Interviewer: The target is a CRM domain-containing protein from Bacillota, possibly just one domain of it. The site spans a helix, a neighbouring strand and the loop between them.

The target sequence is MLNNQDKKYLRGLAQNLSPLVQIGKSGLSMNVYDTLDTALEAHELVKVNLLKTAPLETREAAIECAANTHAEVVHIVGRTFILYRRSKENKLGLKK

The starting binder, a nanobody, is EVQLVESGGGVVQPGGSLRLSCAASGFTFSLFIMYWYRQAAGIERELIASITPNGKTRYVDSVKGRFTISRDNSENTMYLQMNSLRAEDTGLYYCAANDVSGRTINVDEDYLYWGQGTLVTVSS

Predicted structure:
Amino acid sequence: MLNNQDKKYLRGLAQNLSPLVQIGKSGLSMNVYDTLDTALEAHELVKVNLLKTAPLETREAAIECAANTHAEVVHIVGRTFILYRRSKENKLGLKK
Amino acid sequence: EVQLVESGGGVVQPGGSLRLSCAASGFTFSLFIMYWYRQAAGIERELIASITPNGKTRYVDSVKGRFTISRDNSENTMYLQMNSLRAEDTGLYYCAANDVSGRTINVDEDYLYWGQGTLVTVSS
């Protein structure tokens, strides 16, 4: 889906993002995926933070969240990851 | 004050249908993710269906194809249409809500708002 140039561009954009979604002690669930679906449709590029209480590793969370929301992992840094998904409005204007 | 009030529960035969309603007040309904949970005797409450502000729905496998969640933002009401009911669908059905309009969204069940529940009994 995303080529390397698009990922580099999106990582650049993501540097200025604050984490919108925080995952805590309950870990991953449909609630997490619903929240991400809402955020991805609104923003296309979403930064997610795993609180220290989360019972899983950051890479695990990124992979599962991407799979369950049909998003792509753009970057993983420390306890954060960035997801991208094209919205109906195609706000960032990326090609498929 | 956030309030969620369920209605529409009752006794129904296997194969029957019920439509549950959740009347919401005290918040901007259109901005919240809405949920139906159910709790059978002796079991922890389980999420069975959800609907996002944009209308995207999710279901657990045990109800997929039989239950339909919907929302009417003009009436501040969420619905659960339950068809082809089975004995194992018996339980207390709860409406729940999550505020996803903030600049930072915590995603734990501790942050949900809850109704008091409506009882559904499926018996032959």
């Amino acid at each position: 889906m995303l080529n390397n140039q698009d990922k580099k561009y999106l990582r650049g954009l993501a540097q200025n993002l604050s984490p919108l979604v925080q995952i805590g002690k309950s870990g991953l669930s449909m609630n997490v995926y619903d929240t991400l679906d809402t955020a991805l449709e609104a923003h296309e590029l979403v930064k997610v933070n795993l609180l220290k209480t989360a019972p899983l590793e950051t890479r695990e969370a990124a992979i599962e969240c991407a799979a369950n929301t049909h998003a792509e992992v753009v970057h993983i840094v420390g306890r954060t990851f960035i997801l991208y998904r094209r919205s109906k409005e195609n706000k960032l204007g990326l090609k498929k | 004050e956030v309030q969620l009030v369920e209605s529409g529960g009752g006794v129904v035969q296997p194969g029957g249908s019920l439509r549950l309603s959740c009347a919401a007040s005290g918040f901007t309904f259109s901005l919240f993710i809405m949920y139906w949970y159910r709790q059978a005797a002796g079991i922890e409450r389980e999420l069975i269906a959800s609907i996002t502000p944009n209308g995207k729905t999710r279901y657990v496998d045990s109800v997929k194809g039989r239950f339909t969640i919907s929302r009417d933002n003009s009436e501040n009401t969420m619905y659960l249409q339950m068809n082809s009911l089975r004995a194992e669908d018996t339980g207390l059905y709860y409406c729940a809500a999550n505020d996803v309009s903030g600049r930072t969204i915590n995603v734990d069940e501790d942050y949900l708002y809850w109704g008091q529940g409506t009882l559904v009994t499926v018996s032959s």

How do they meet?

Designer: Every structure and outcome here is computed, not measured. With each chain numbered sequentially, the binder's CDR1 and CDR2 face the target helix around D34, while CDR3 pairs its backbone with target L20 and Q22.

Interviewer: Would you keep the R58K variant or drop it?

Designer: Drop it; predicted binding suffers. In CDR2, lysine preserves the salt bridges to target D34 and D37 but loses arginine's packing against Y33 and hydrogen bond to the N68 backbone. Charge alone seems insufficient.

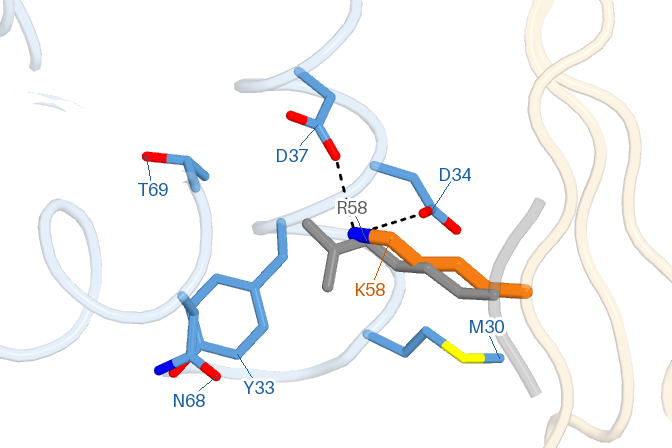
R58K, with the old side chain gray, the new one orange, and target residues including Y33, D34, D37 and N68 blue. Each close-up shows one of several predicted models, with close polar atoms joined by dashes; the text goes by what most predictions agree on, which may be fewer bonds.

Interviewer: Is V107F an upgrade?

Designer: No, a large predicted downgrade. This CDR3 valine pairs backbones with target Q22 and nestles against N31, V32 and T35. Phenylalanine yields no reliable pose, probably because the ring is too bulky.

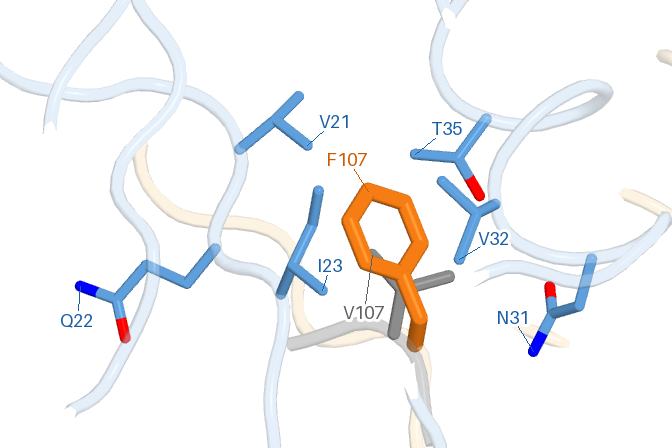
V107F beside target Q22, N31, V32 and T35.

Interviewer: Before I put D108Q on the order sheet, does it hurt binding?

Designer: No, it's predicted to be essentially neutral, so aspartate stays. Glutamine keeps this CDR3 position against target G24 but loses the hydrogen bonds to S26, which appear dispensable here.

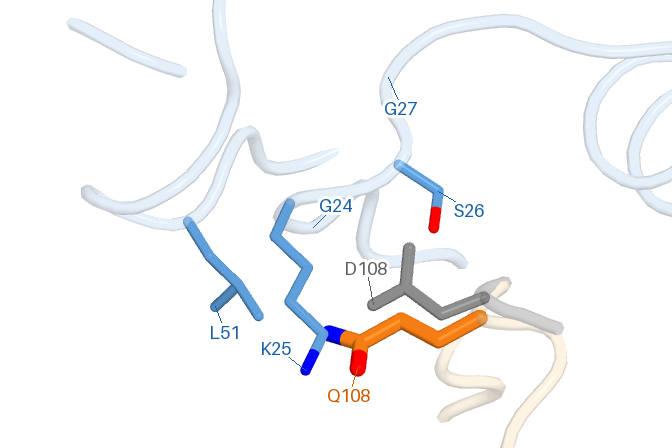
D108Q beside target G24, K25 and S26.

Interviewer: Would you keep Y59L with V100H?

Designer: Drop the pair; modelled binding suffers badly. Y59 in CDR2 only grazes target M30, and V100 in CDR3 grazes target T35 and T38, yet the variant has no dependable pose. Neither substitution can be singled out.

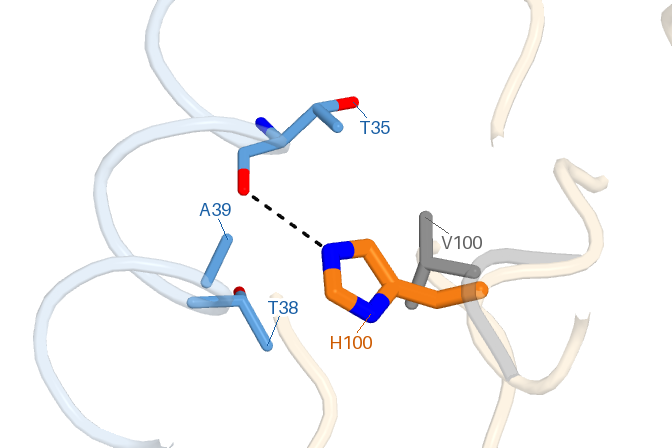
V100H beside target T35, T38 and A39.

Interviewer: Is R103D an upgrade?

Designer: Yes, a predicted upgrade, making this the best design so far. Either CDR3 residue merely brushes target P19 and L20, so the contacts don't explain the gain.

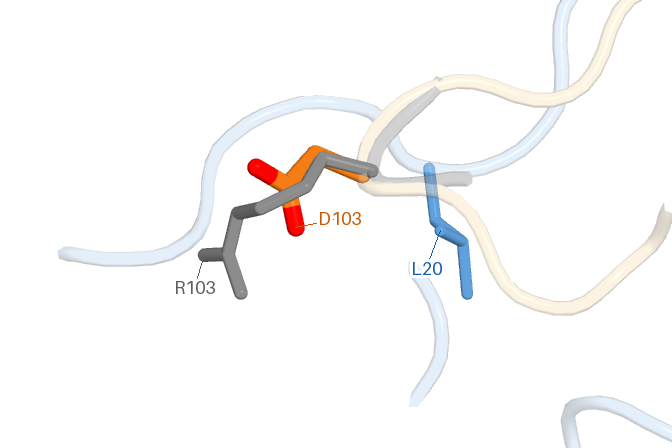
R103D beside target L20.

Interviewer: Before I order S50H on top of that, does it hurt?

Designer: Yes, predicted binding suffers greatly. Histidine retains serine's hydrogen bond from CDR2 to target D34 and adds packing there. But binder I33 and T52 lose D34, and binder K56 loses target D37, suggesting that the ring crowds its neighbours away.

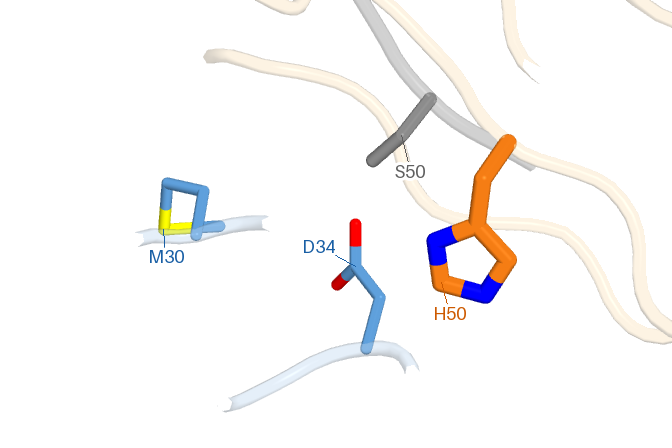
S50H beside target M30 and D34.

Interviewer: Keep or drop N106Y?

Designer: Keep it alongside D103; computed binding improves. In CDR3, tyrosine maintains asparagine's contact with target Q22 and also reaches L51, plausibly burying more hydrophobic surface. Nearby, binder V107 trades target I23 for N31, and binder D108 loses its packing against target G24.

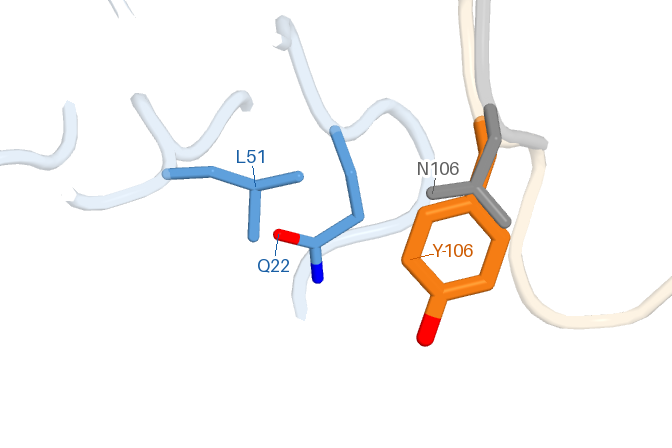
N106Y beside target Q22 and L51.

Interviewer: Is D108E an upgrade?

Designer: No, more of a sidegrade in the predictions, so it isn't adopted. Aspartate now hydrogen-bonds to the target's K25 backbone. The longer glutamate adds bonds to the backbone and side chain of target S26, without evident benefit.

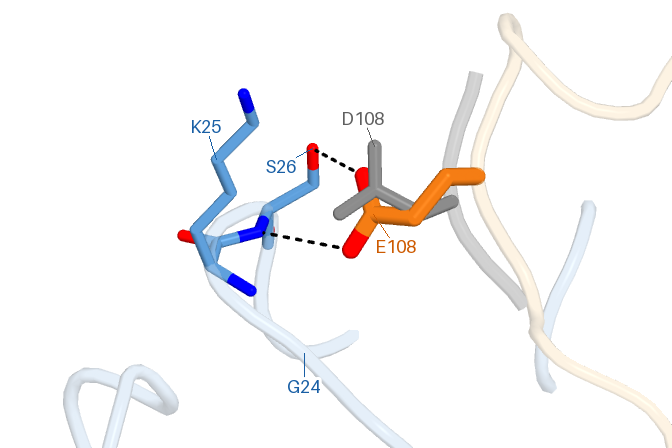
D108E beside target G24, K25 and S26.

Interviewer: Before D108F goes on the order sheet, does it hurt?

Designer: Yes, expected binding falls sharply. Phenylalanine lies against target G24 and L51 but gives up the bond to the K25 backbone. Since glutamine and glutamate are tolerated, this loop probably prefers a polar partner.

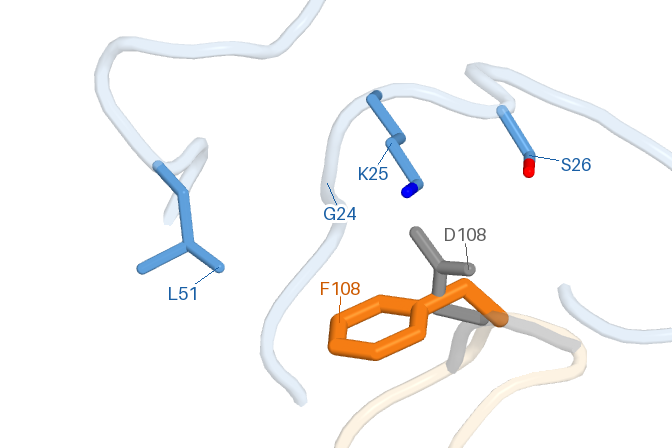
D108F beside target G24, K25, S26 and L51.

Interviewer: Would you keep D103R with I105Y?

Designer: Drop them; predicted binding is far worse. Position 103 still just skims target P19 and L20. At CDR3 position 105, tyrosine keeps the backbone bonds to target L20 and Q22 and the packing against L20 and T35, adding A39. The ring may fit poorly, but the variant also undoes a helpful substitution, so the blame is uncertain.

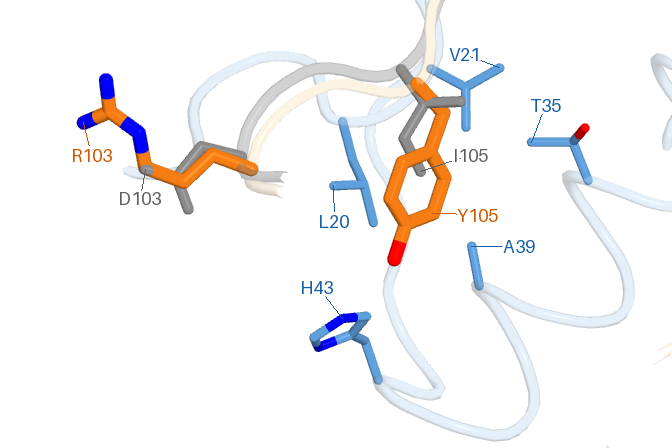
I105Y and D103R near target L20, T35 and A39.

Interviewer: Is N98V with D108E an upgrade?

Designer: Yes, a modelled upgrade, and both join the best design so far. In CDR3, N98 grazes target T35, while valine makes no lasting contact. Position 108 goes from one backbone partner, target K25, to three, G24, K25 and S26, also packing against G24 and bonding to the S26 side chain. D108E alone is neutral, so I infer that N98V contributes, by itself or together with glutamate.

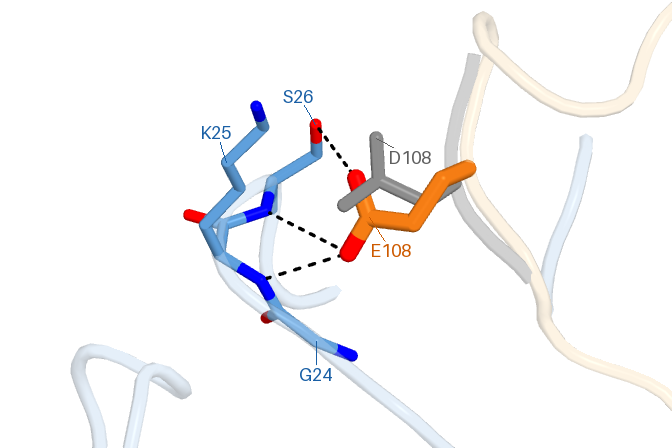
D108E beside target G24, K25 and S26.

Interviewer: Before I order Y111F, does it hurt binding?

Designer: Yes, predicted binding suffers. Neither CDR3 residue holds a contact with the target, but binder Y35 loses its hydrogen bond to target N31. The hydroxyl may support the interface indirectly.

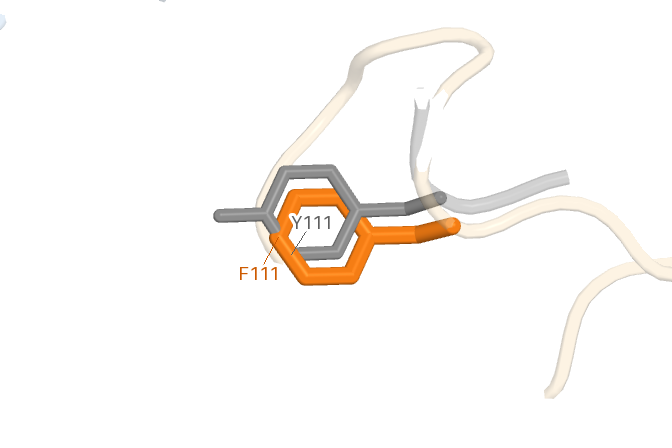
Y111F, with no target residue near enough to show.

Interviewer: Keep or drop V107H?

Designer: Drop it; computed binding suffers severely. Histidine still touches target N31, V32 and T35, but the backbone pairing with Q22 disappears. So do the bonds from binder Y35 to target N31 and from binder E108 to the target's S26 backbone. As with phenylalanine, a ring seems too large here.

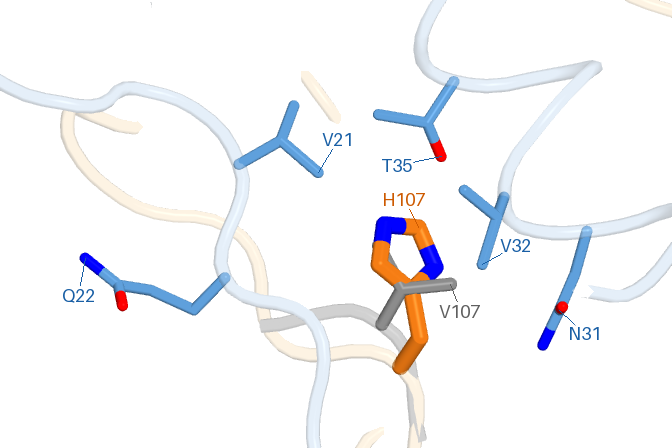
V107H beside target Q22, N31, V32 and T35.

Interviewer: Is I105S an upgrade?

Designer: No, a steep predicted downgrade. The backbone bonds to target L20 and Q22 survive, but serine loses isoleucine's packing against L20 and T35, and binder E108 lets go of the target's S26 backbone. Strand pairing apparently needs hydrophobic support.

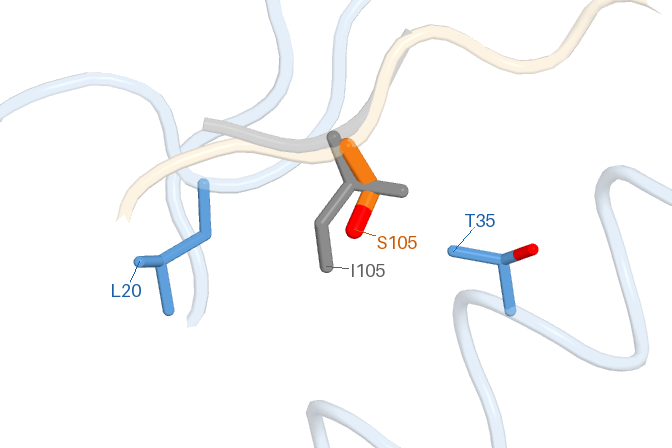
I105S beside target L20 and T35.

Interviewer: Before I order E108D with L112P, does that pair hurt?

Designer: Yes, modelled binding suffers greatly. Aspartate holds target S26 but loses G24 and K25, and binder I33 comes away from target T35. Neither residue at CDR3 position 112 has a stable target contact, though proline could distort the loop. The two effects can't be separated.

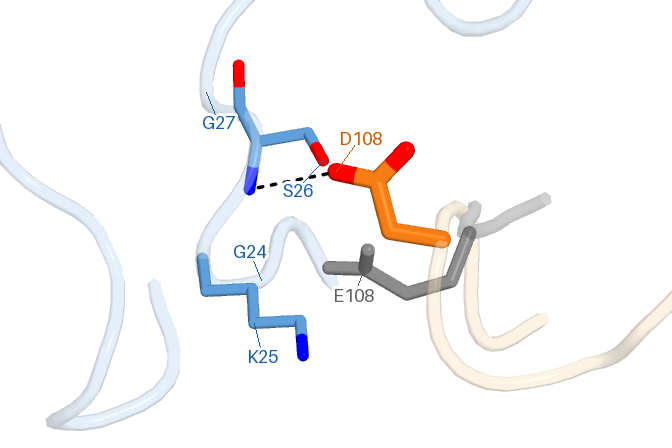
E108D beside target G24, K25 and S26.

Interviewer: Would you keep S50K?

Designer: Drop it; predicted binding is much worse. Serine hydrogen-bonds to target D34, whereas lysine gives no trustworthy pose despite its complementary charge. Taken with histidine, that suggests room for only a small residue.

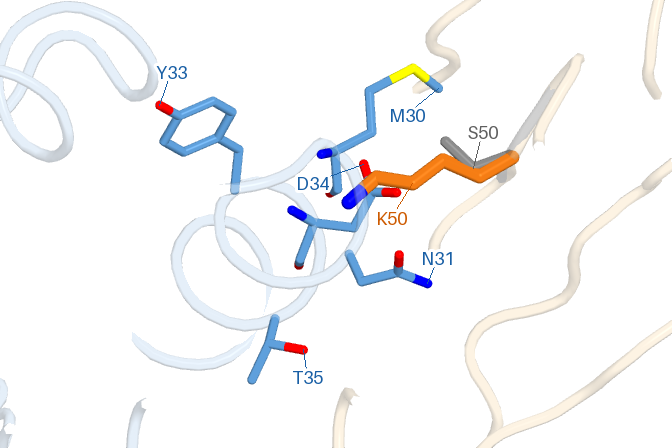
S50K laid onto the earlier design's pose, near target M30, N31 and D34.

Interviewer: Is R58T an upgrade?

Designer: No, a major predicted downgrade, with no convincing pose. Arginine rests against target M30 and Y33, bonds to the Y33 and N68 backbones, and forms salt bridges with D34 and D37. Short, uncharged threonine presumably can't replace that network.

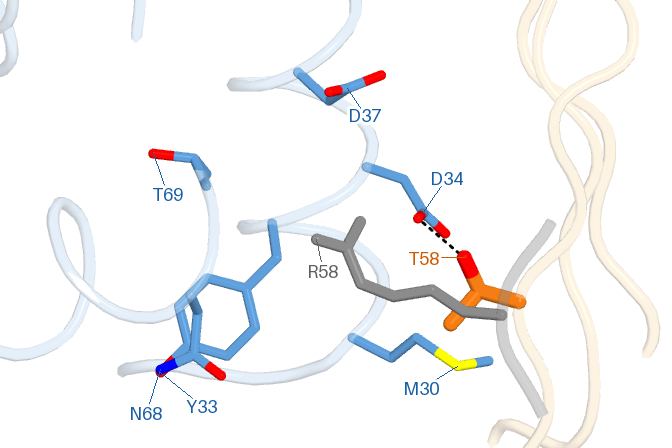
R58T near target M30, Y33, D34, D37 and N68.

Interviewer: Which design is best overall?

Designer: The one carrying N98V, R103D, N106Y and D108E. It is predicted to bind far better than the start, with a confidently modelled interface.

Its sequence is EVQLVESGGGVVQPGGSLRLSCAASGFTFSLFIMYWYRQAAGIERELIASITPNGKTRYVDSVKGRFTISRDNSENTMYLQMNSLRAEDTGLYYCAAVDVSGDTIYVEEDYLYWGQGTLVTVSS

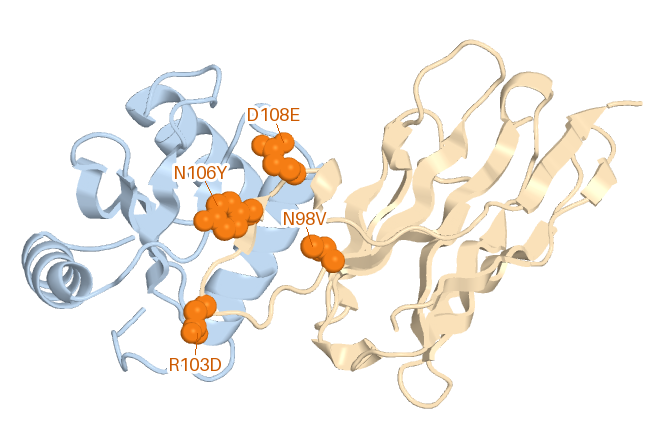
The final complex, with the target pale blue, the binder pale orange and side chains that differ from the start as orange spheres.

Interviewer: What does this target want from a binder?

Designer: Against the helix and its acidic D34 and D37, the predictions favor arginine at binder position 58 and a small hydrogen-bonding serine at 50. Along the target strand, they favor backbone pairing through the binder's aliphatic I105 and V107, with aromatic Y106 reaching target L51. The target loop suits a polar residue at binder position 108, best as glutamate accompanied by V98, while binder D110 forms a salt bridge with target K25.

They also favor binder D103 and Y111, although direct contacts don't explain why. They disfavor large residues at 50, rings at 107, phenylalanine at 108, and shorter side chains at 58 or 105.